The target is a cadherin-like domain-containing protein from Flavobacteriaceae, possibly just one domain of it: MTVTPVTDDLEDLDENLTTSEDVTLTGDLFDNLTDADSSSHTLTGATVDANGDGTATVLPLGVATALTDAAGNPIGDITVNADGSFEFDPAPNYNGPVPTVGYDIVDNNDPTDVDSSMLDITVTPVTDDLEDFR

The starting binder is a nanobody (VHH) of 121 residues: QVQLQESGGGLVQPGGSLRLSCAASGRTELFFLMSWFRQAPGKEREFVATASWDGDITFYADSVQGRFTVSRDNAKNTVYLQMNSLKPEDTAVYYCAIYIGFGERGRYDYWGQGTQVTVSS

Modelled complex:
């Protein structure tokens, strides 16, 4: 992440995250904001290609939404919340990319200061070493 | 390709109420923020209120908090501004604006032509 001087402009860096097959991923989309320490923020909208047809549609906030590929095979469930928290629960045995979640953020102290960013998740295959036998 | 049409402005006495409407047409499926701004003569345009897609998330300028209520009806692609306890300093042209999200710009993409609100005895 690049640290910038304090400005009125809100900047969020795109999120590129990885989880293991069958491991729920949680996080906070506000962790990488360039202005995070100076004000509070709200996530005001999100989109995702939920059915693999190449078209992103509105992702309801606070609701677990099932994601599938174009053939209808499950990818997992995604929940994105107005407080910037999110959860992705991979479908059983799924590995590979998760459809990109686009989202918008507003500075609660300056609602004209808005920005857009992306969340990309990749699910990696589980190996025996990932069971923490060591 | 989005057009915005404001309505509901007019002349009202101090302490009165008005309800503004802004109907959006065109490609409307990703209107994440629908907002009201105003511009009084000789002043810069200022933020008034905004509502998120589902209407559950709202923001207000300090000067209107508690007096104005923003709401939206996504079936009609319309945002409303209920203005109560109006004061002469609320006199301005009120503009509707839309932030589409995931645009190439971190700013409001579309603006209406404005509707005049005048608060005078």
């Amino acid at each position: 992440m690049t640290v910038t001087p304090v400005t009125d402009d809100l900047e969020d860096l795109d999120e590129n995250l990885t989880t293991s097959e069958d491991v729920t991923l949680t996080g906070d989309l506000f962790d990488n904001l360039t202005d995070a320490d100076s004000s509070s923020h709200t996530l005001t909208g999100a989109t995702v290609d939920a059915n693999g047809d190449g078209t992103a549609t509105v992702l309801p906030l606070g609701v677990a939404t099932a994601l599938t590929d174009a053939a209808g095979n499950p990818i997992g469930d995604i929940t994105v919340n107005a407080d910037g928290s999110f959860e992705f629960d991979p479908a059983p045995n799924y590995n590979g990319p998760v459809p990109t979640v686009g989202y918008d953020i507003v500075d609660n102290n300056d609602p004209t200061d808005v920005d857009s960013s992306m969340l990309d998740i990749t699910v990696t295959p589980v190996t025996d070493d990932l069971e923490d036998f060591r | 390709q989005v057009q915005l049409q404001e309505s509901g402005g007019g002349l009202v006495q101090p302490g009165g109420s008005l309800r503004l409407s802004c109907a959006a047409s065109g490609r409307t499926e990703l209107f994440f923020l629908m907002s009201w701004f105003r511009q009084a003569p000789g002043k810069e345009r200022e933020f008034v209120a905004t509502a998120s897609w589902d209407g559950d998330i709202t923001f207000y300028a300090d000067s209107v908090q508690g007096r104005f209520t923003v709401s939206r009806d996504n079936a009609k692609n319309t945002v409303y501004l209920q203005m109560n306890s109006l004061k002469p300093e609320d006199t301005a042209v009120y503009y509707c604006a839309i932030y589409i999200g995931f645009g190439e710009r971190g700013r409001y993409d579309y603006w209406g032509q404005g509707t005049q609100v005048t608060v005078s005895s």

The site spans the target's strand segments Thr42–Thr47 and Asp104–Ser116, with loop residues including Asn108, Pro111 and Thr112 between the latter's two strands, and Val58 on another loop. It offers threonines, valines and acidic side chains, which the nanobody meets with all three CDR loops and framework residues Phe37 and Phe47. Numbering is sequential along each chain, not by an antibody scheme.

Every structure and every effect on binding described here comes from computation rather than experiment. Each mutant is made from, and compared with, the incumbent, the best design so far.

## Mutant 1: positions 99 and 106

Y99V with G106Y, both in CDR3, reduces predicted binding. The binder's Tyr99 lies against target Asp104 and Val114 and hydrogen-bonds to Ser116, while its Gly106 grazes Val114. Valine cannot make that bond, and tyrosine may crowd the glycine's spot. The mutant cannot be placed reliably, so either change could be responsible.

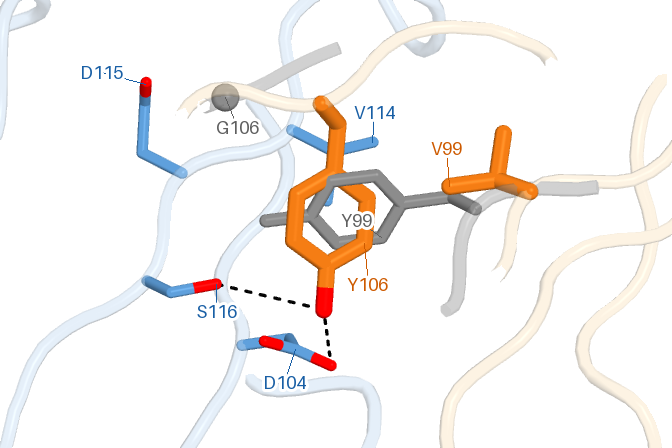
Y99V and G106Y near target Asp104, Val114 and Ser116, with old side chains gray, new ones orange and target residues blue. Here and below, any dashes link polar atoms that lie close in one sampled model; the text follows the consensus of the predictions, so the two can differ.

## Mutant 2: position 57

I57W, in CDR2, ranks lower. The binder's Ile57 rests on target Thr42 and Thr44, whose methyl groups suit a compact hydrophobic partner. Tryptophan may be too bulky here, though the modelled pose is too uncertain to show it.

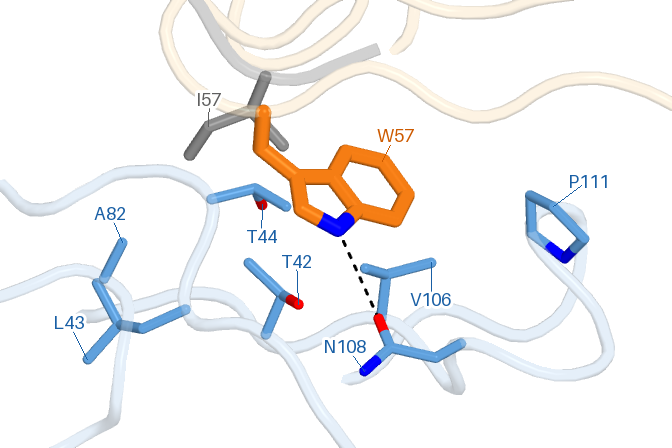
I57W beside target Thr42, Leu43 and Thr44.

## Mutant 3: position 103

With G103S, in CDR3, computed binding goes up, and this mutant becomes the incumbent. Neither residue touches the target consistently, so contacts do not explain the gain. Serine is less flexible than glycine and might steady the loop.

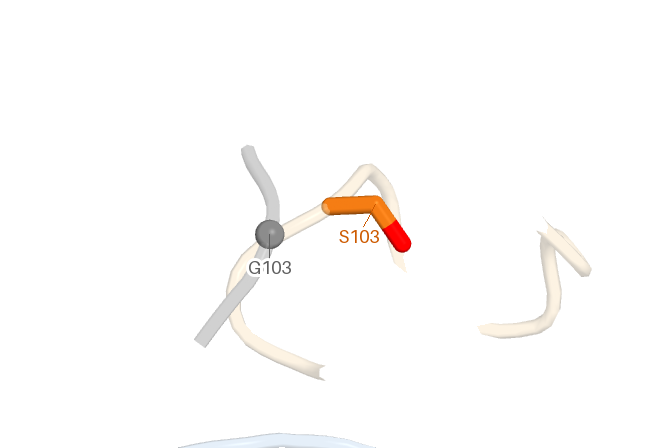
G103S, with no target residue near enough to draw.

## Mutant 4: positions 32 and 101

F32I with G101Y is predicted to destabilize the complex greatly. The binder's Phe32, in CDR1, covers target Gly45, Ala46, Thr47 and Asp104, while Gly101, in CDR3, only brushes Asp104 and Ser116. No trustworthy pose emerges. Isoleucine's branching near the backbone may fit poorly, or tyrosine may need too much room.

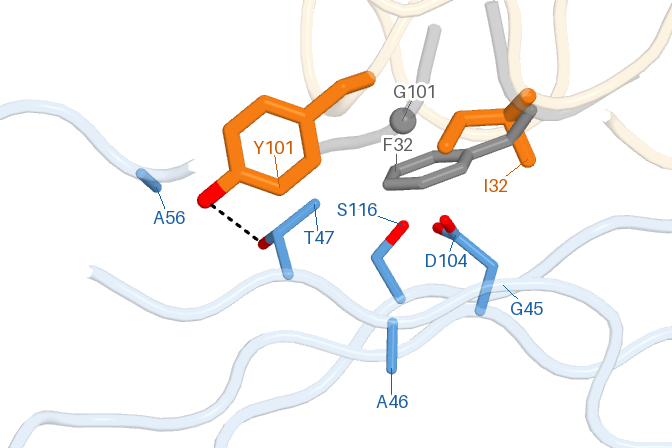
F32I and G101Y near target Gly45, Ala46, Thr47, Asp104 and Ser116.

## Mutant 5: position 105

R105K, in CDR3, leaves predicted binding essentially unchanged, and the incumbent stays. The binder's Arg105 forms salt bridges with target Asp113 and Asp115. Lysine instead lies against Asp9, Leu10 and Asp115 and hydrogen-bonds to Leu10's backbone. Either long, positive side chain seems to suit this acidic patch.

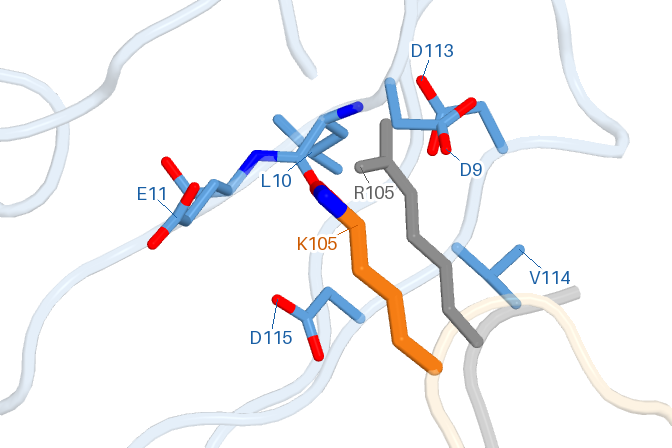
R105K among target Asp9, Leu10, Asp113 and Asp115.

## Mutant 6: position 57

I57E ranks far lower. The binder gives up isoleucine's contact with target Thr42 and Thr44, and no dependable pose remains. Glutamate probably pays for partly burying a charge, and an already acidic target is unlikely to welcome it.

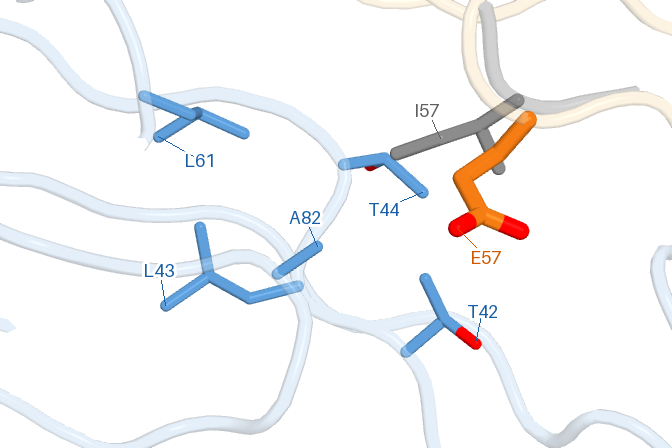
I57E near target Thr42 and Thr44, with the mutant laid onto the earlier design's pose.

## Mutant 7: position 33

Computed binding goes down sharply with L33A, in CDR1. The binder's Leu33 spans target Thr44 and Val114, linking two strands. The mutant's placement is uncertain, but alanine's lone methyl group would likely leave a hole between them.

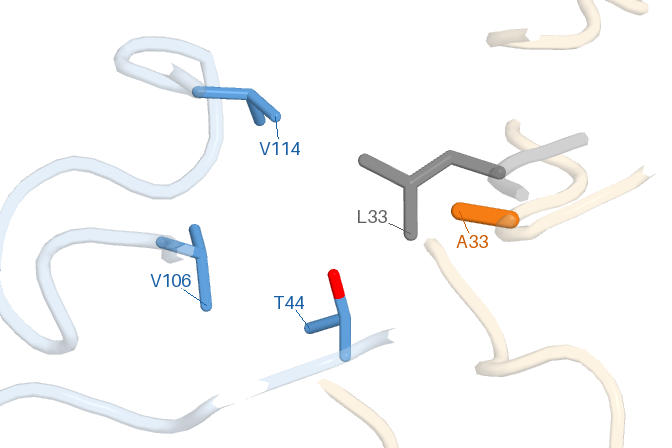
L33A near target Thr44, Val106 and Val114.

## Mutant 8: position 52

S52T, in CDR2, greatly reduces predicted binding. The binder's Ser52 only skims target Thr44, yet adding a methyl group leaves no convincing pose. So light a contact does not explain the loss; perhaps branching next to the backbone disturbs the loop.

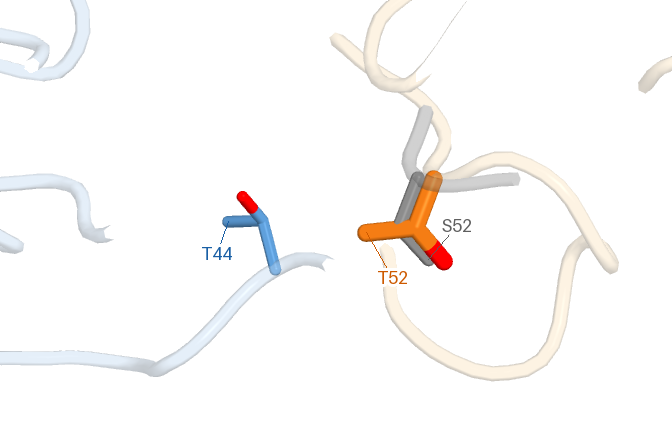
S52T beside target Thr44.

## Mutant 9: positions 99 and 101

Y99R with G101P is predicted to stabilize the complex, and both changes pass into the incumbent. The binder's Arg99 keeps tyrosine's contact with target Val114 and its hydrogen bond to Ser116, while adding a salt bridge to Asp104 and contact with Asp115. Pro101 touches the target only lightly, as glycine did.

Elsewhere, the binder's Phe37 leaves target Thr112, Phe102 stops resting against Ser116, and Arg105 loses its Asp115 salt bridge. The new charge pair plausibly outweighs these losses, although proline may also help by stiffening CDR3.

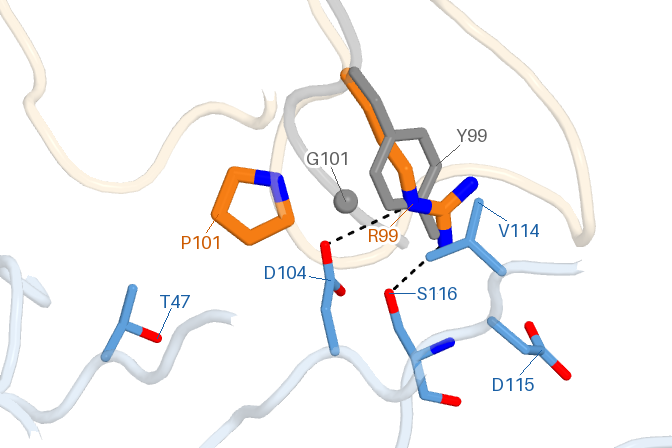
Y99R and G101P near target Thr47, Asp104, Val114 and Ser116.

## Mutant 10: position 102

F102H, in CDR3, ranks about level with the incumbent and is not kept. Like phenylalanine, the binder's histidine sits against target Gly102 and hydrogen-bonds through its backbone to Ser116, but it loses Met118. That hydrophobic contact appears dispensable.

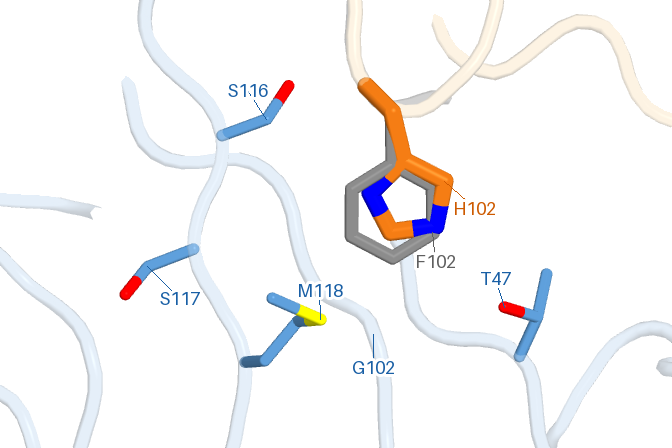
F102H near target Gly102, Ser116 and Met118.

## Mutant 11: positions 104 and 105

Under E104N and R105N, both in CDR3, computed binding goes down steeply. The binder's residue 104 is marginal to the interface either way, but Asn105 loses arginine's salt bridge to target Asp113 and its contacts with Leu10 and Asp115. The binder's Phe102 regains contact with target Ser116, while its Leu33 and the backbone of Gly106 both release target Val114. Losing the positive charge is a likely cause, though the changes are not tested separately.

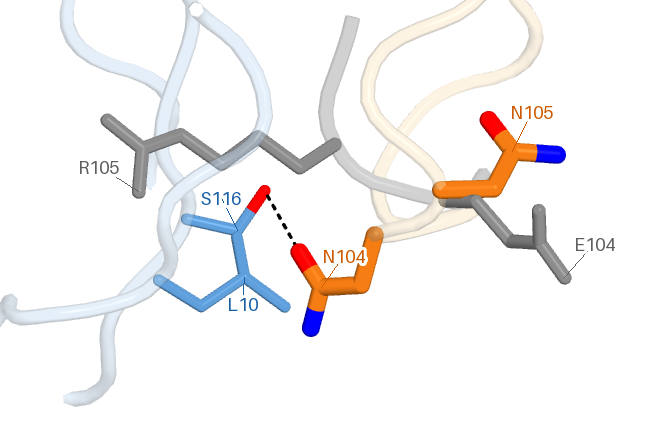
E104N and R105N near target Leu10 and Ser116, with the old binder laid onto the new pose.

## Mutant 12: position 101

P101I improves predicted binding and gives a new incumbent. Where the binder's proline merely grazes target Thr47, Asp104 and Ser116, isoleucine settles against Tyr103. A moderately sized hydrophobic side chain seems to reach surface that proline leaves uncovered.

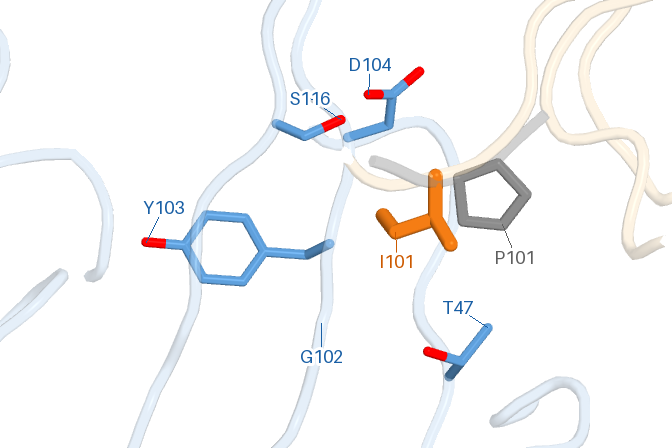
P101I near target Thr47, Gly102, Tyr103 and Asp104.

## Mutant 13: positions 32 and 52

F32L with S52N ranks higher, and both are carried forward. The binder's Leu32 retains only target Thr47 from phenylalanine's broad footprint. Its Asn52 keeps the contact serine now makes with target Thr44 and adds a hydrogen bond to that residue's backbone. This bond may drive the gain, but neither change is isolated. Since asparagine is accepted, threonine's earlier trouble looks more like shape than size.

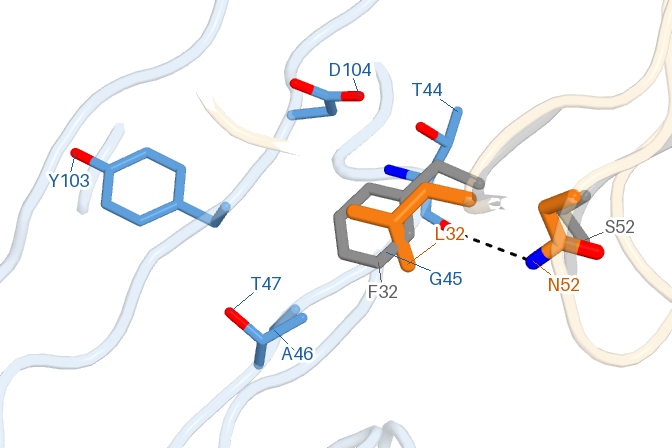
F32L and S52N along target Thr44, Gly45, Ala46 and Thr47.

## Mutant 14: position 107

Predicted binding is about the same with R107E, in CDR3, so the incumbent stands. Neither side chain engages the target steadily, although the binder's Phe102 gains contact with target Ser116. Charge seems to matter little away from the interface.

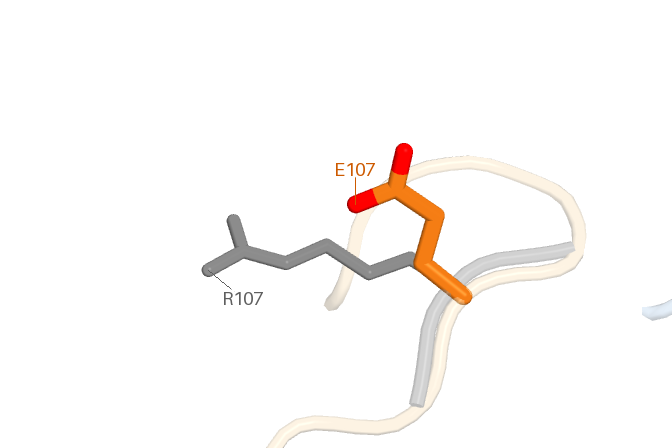
R107E, with no target residue within drawing range.

## Mutant 15: positions 99 and 106

R99F with G106I is predicted to destabilize the complex severely. The binder's Phe99 holds none of arginine's contacts with target Asp104, Val114 and Ser116. Its Ile106 loses glycine's backbone-to-backbone hydrogen bond with target Val114 and only brushes Val6.

The pose shifts: the binder's Ile101 leaves target Gly102 and Tyr103, and its Leu30 leaves target Thr57. New contacts with target Gly45, Thr112 and Val6 evidently do not compensate. Either lost polar anchor could be to blame.

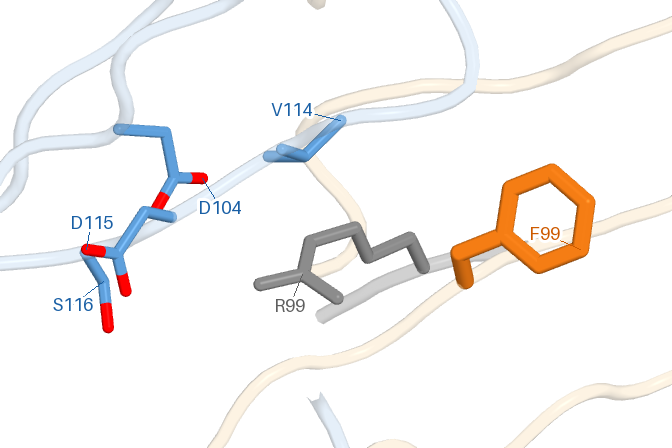
R99F near target Asp104, Val114, Asp115 and Ser116.

## Mutant 16: positions 101 and 103

I101F with S103N reduces predicted binding. The binder's residue 101 moves from target Gly102 and Tyr103 to Gly45, Ala46, Thr47 and Val58, while its Asn103 gains a backbone hydrogen bond to target Ser116. The binder's Leu32 trades target Thr47 for Asp104, Phe102 trades Met118 for Thr47, and Phe37 regains Thr112. The new ring may displace its neighbours, though asparagine could share the blame.

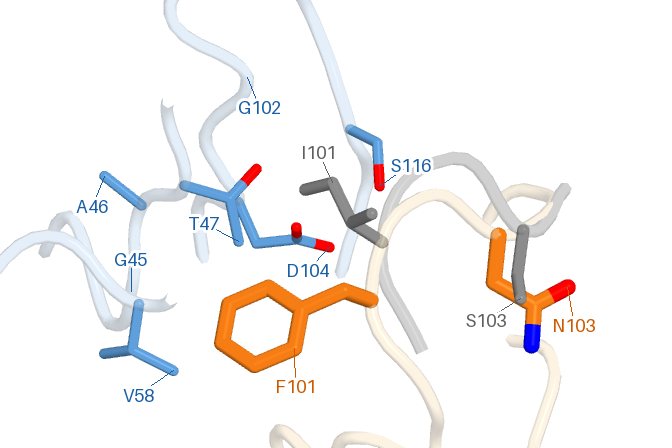
I101F and S103N near target Gly45, Thr47, Val58, Gly102 and Ser116.

## The best design

Mutant 13 is the best overall, carrying F32L, S52N, Y99R, G101I and G103S. It ranks far higher than the start, and its interface is predicted with confidence.

Its sequence is: QVQLQESGGGLVQPGGSLRLSCAASGRTELFLLMSWFRQAPGKEREFVATANWDGDITFYADSVQGRFTVSRDNAKNTVYLQMNSLKPEDTAVYYCAIRIIFSERGRYDYWGQGTQVTVSS

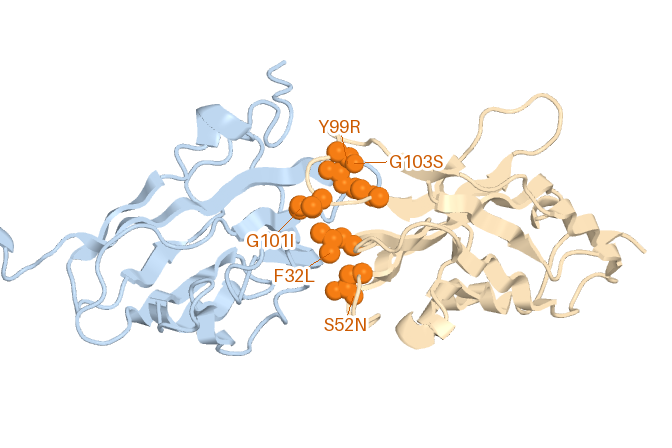
The whole final complex, with the target pale blue, the binder pale orange and side chains that differ from the start as orange spheres.

## What this target wants

The predictions favor long, positive CDR3 side chains facing the target's aspartates: Arg99 against Asp104, and arginine or lysine at 105 near Asp113 and Asp115. Backbone hydrogen bonds accompany them, from binder Gly106 to target Val114 and from binder residue 102, phenylalanine or histidine, to target Ser116.

They also favor medium-sized hydrophobic residues: binder Leu33 on target Val114, Ile57 on Thr42 and Thr44, and Ile101 on Gly102 and Tyr103. Binder Leu32 and Asn52 are favored as a pair along the Thr44–Thr47 strand, and serine outranks glycine at binder position 103. The binder's Leu30, Phe47, Trp53 and Phe59 also line the interface but remain untested.

On the same computed evidence, avoid alanine at binder position 33, threonine at 52, and tryptophan or glutamate at 57. Paired changes suggest caution, less certainly, with isoleucine at 32, purely hydrophobic residues at 99, aromatic rings at 101, a short neutral residue at 105, and bulk in place of Gly106.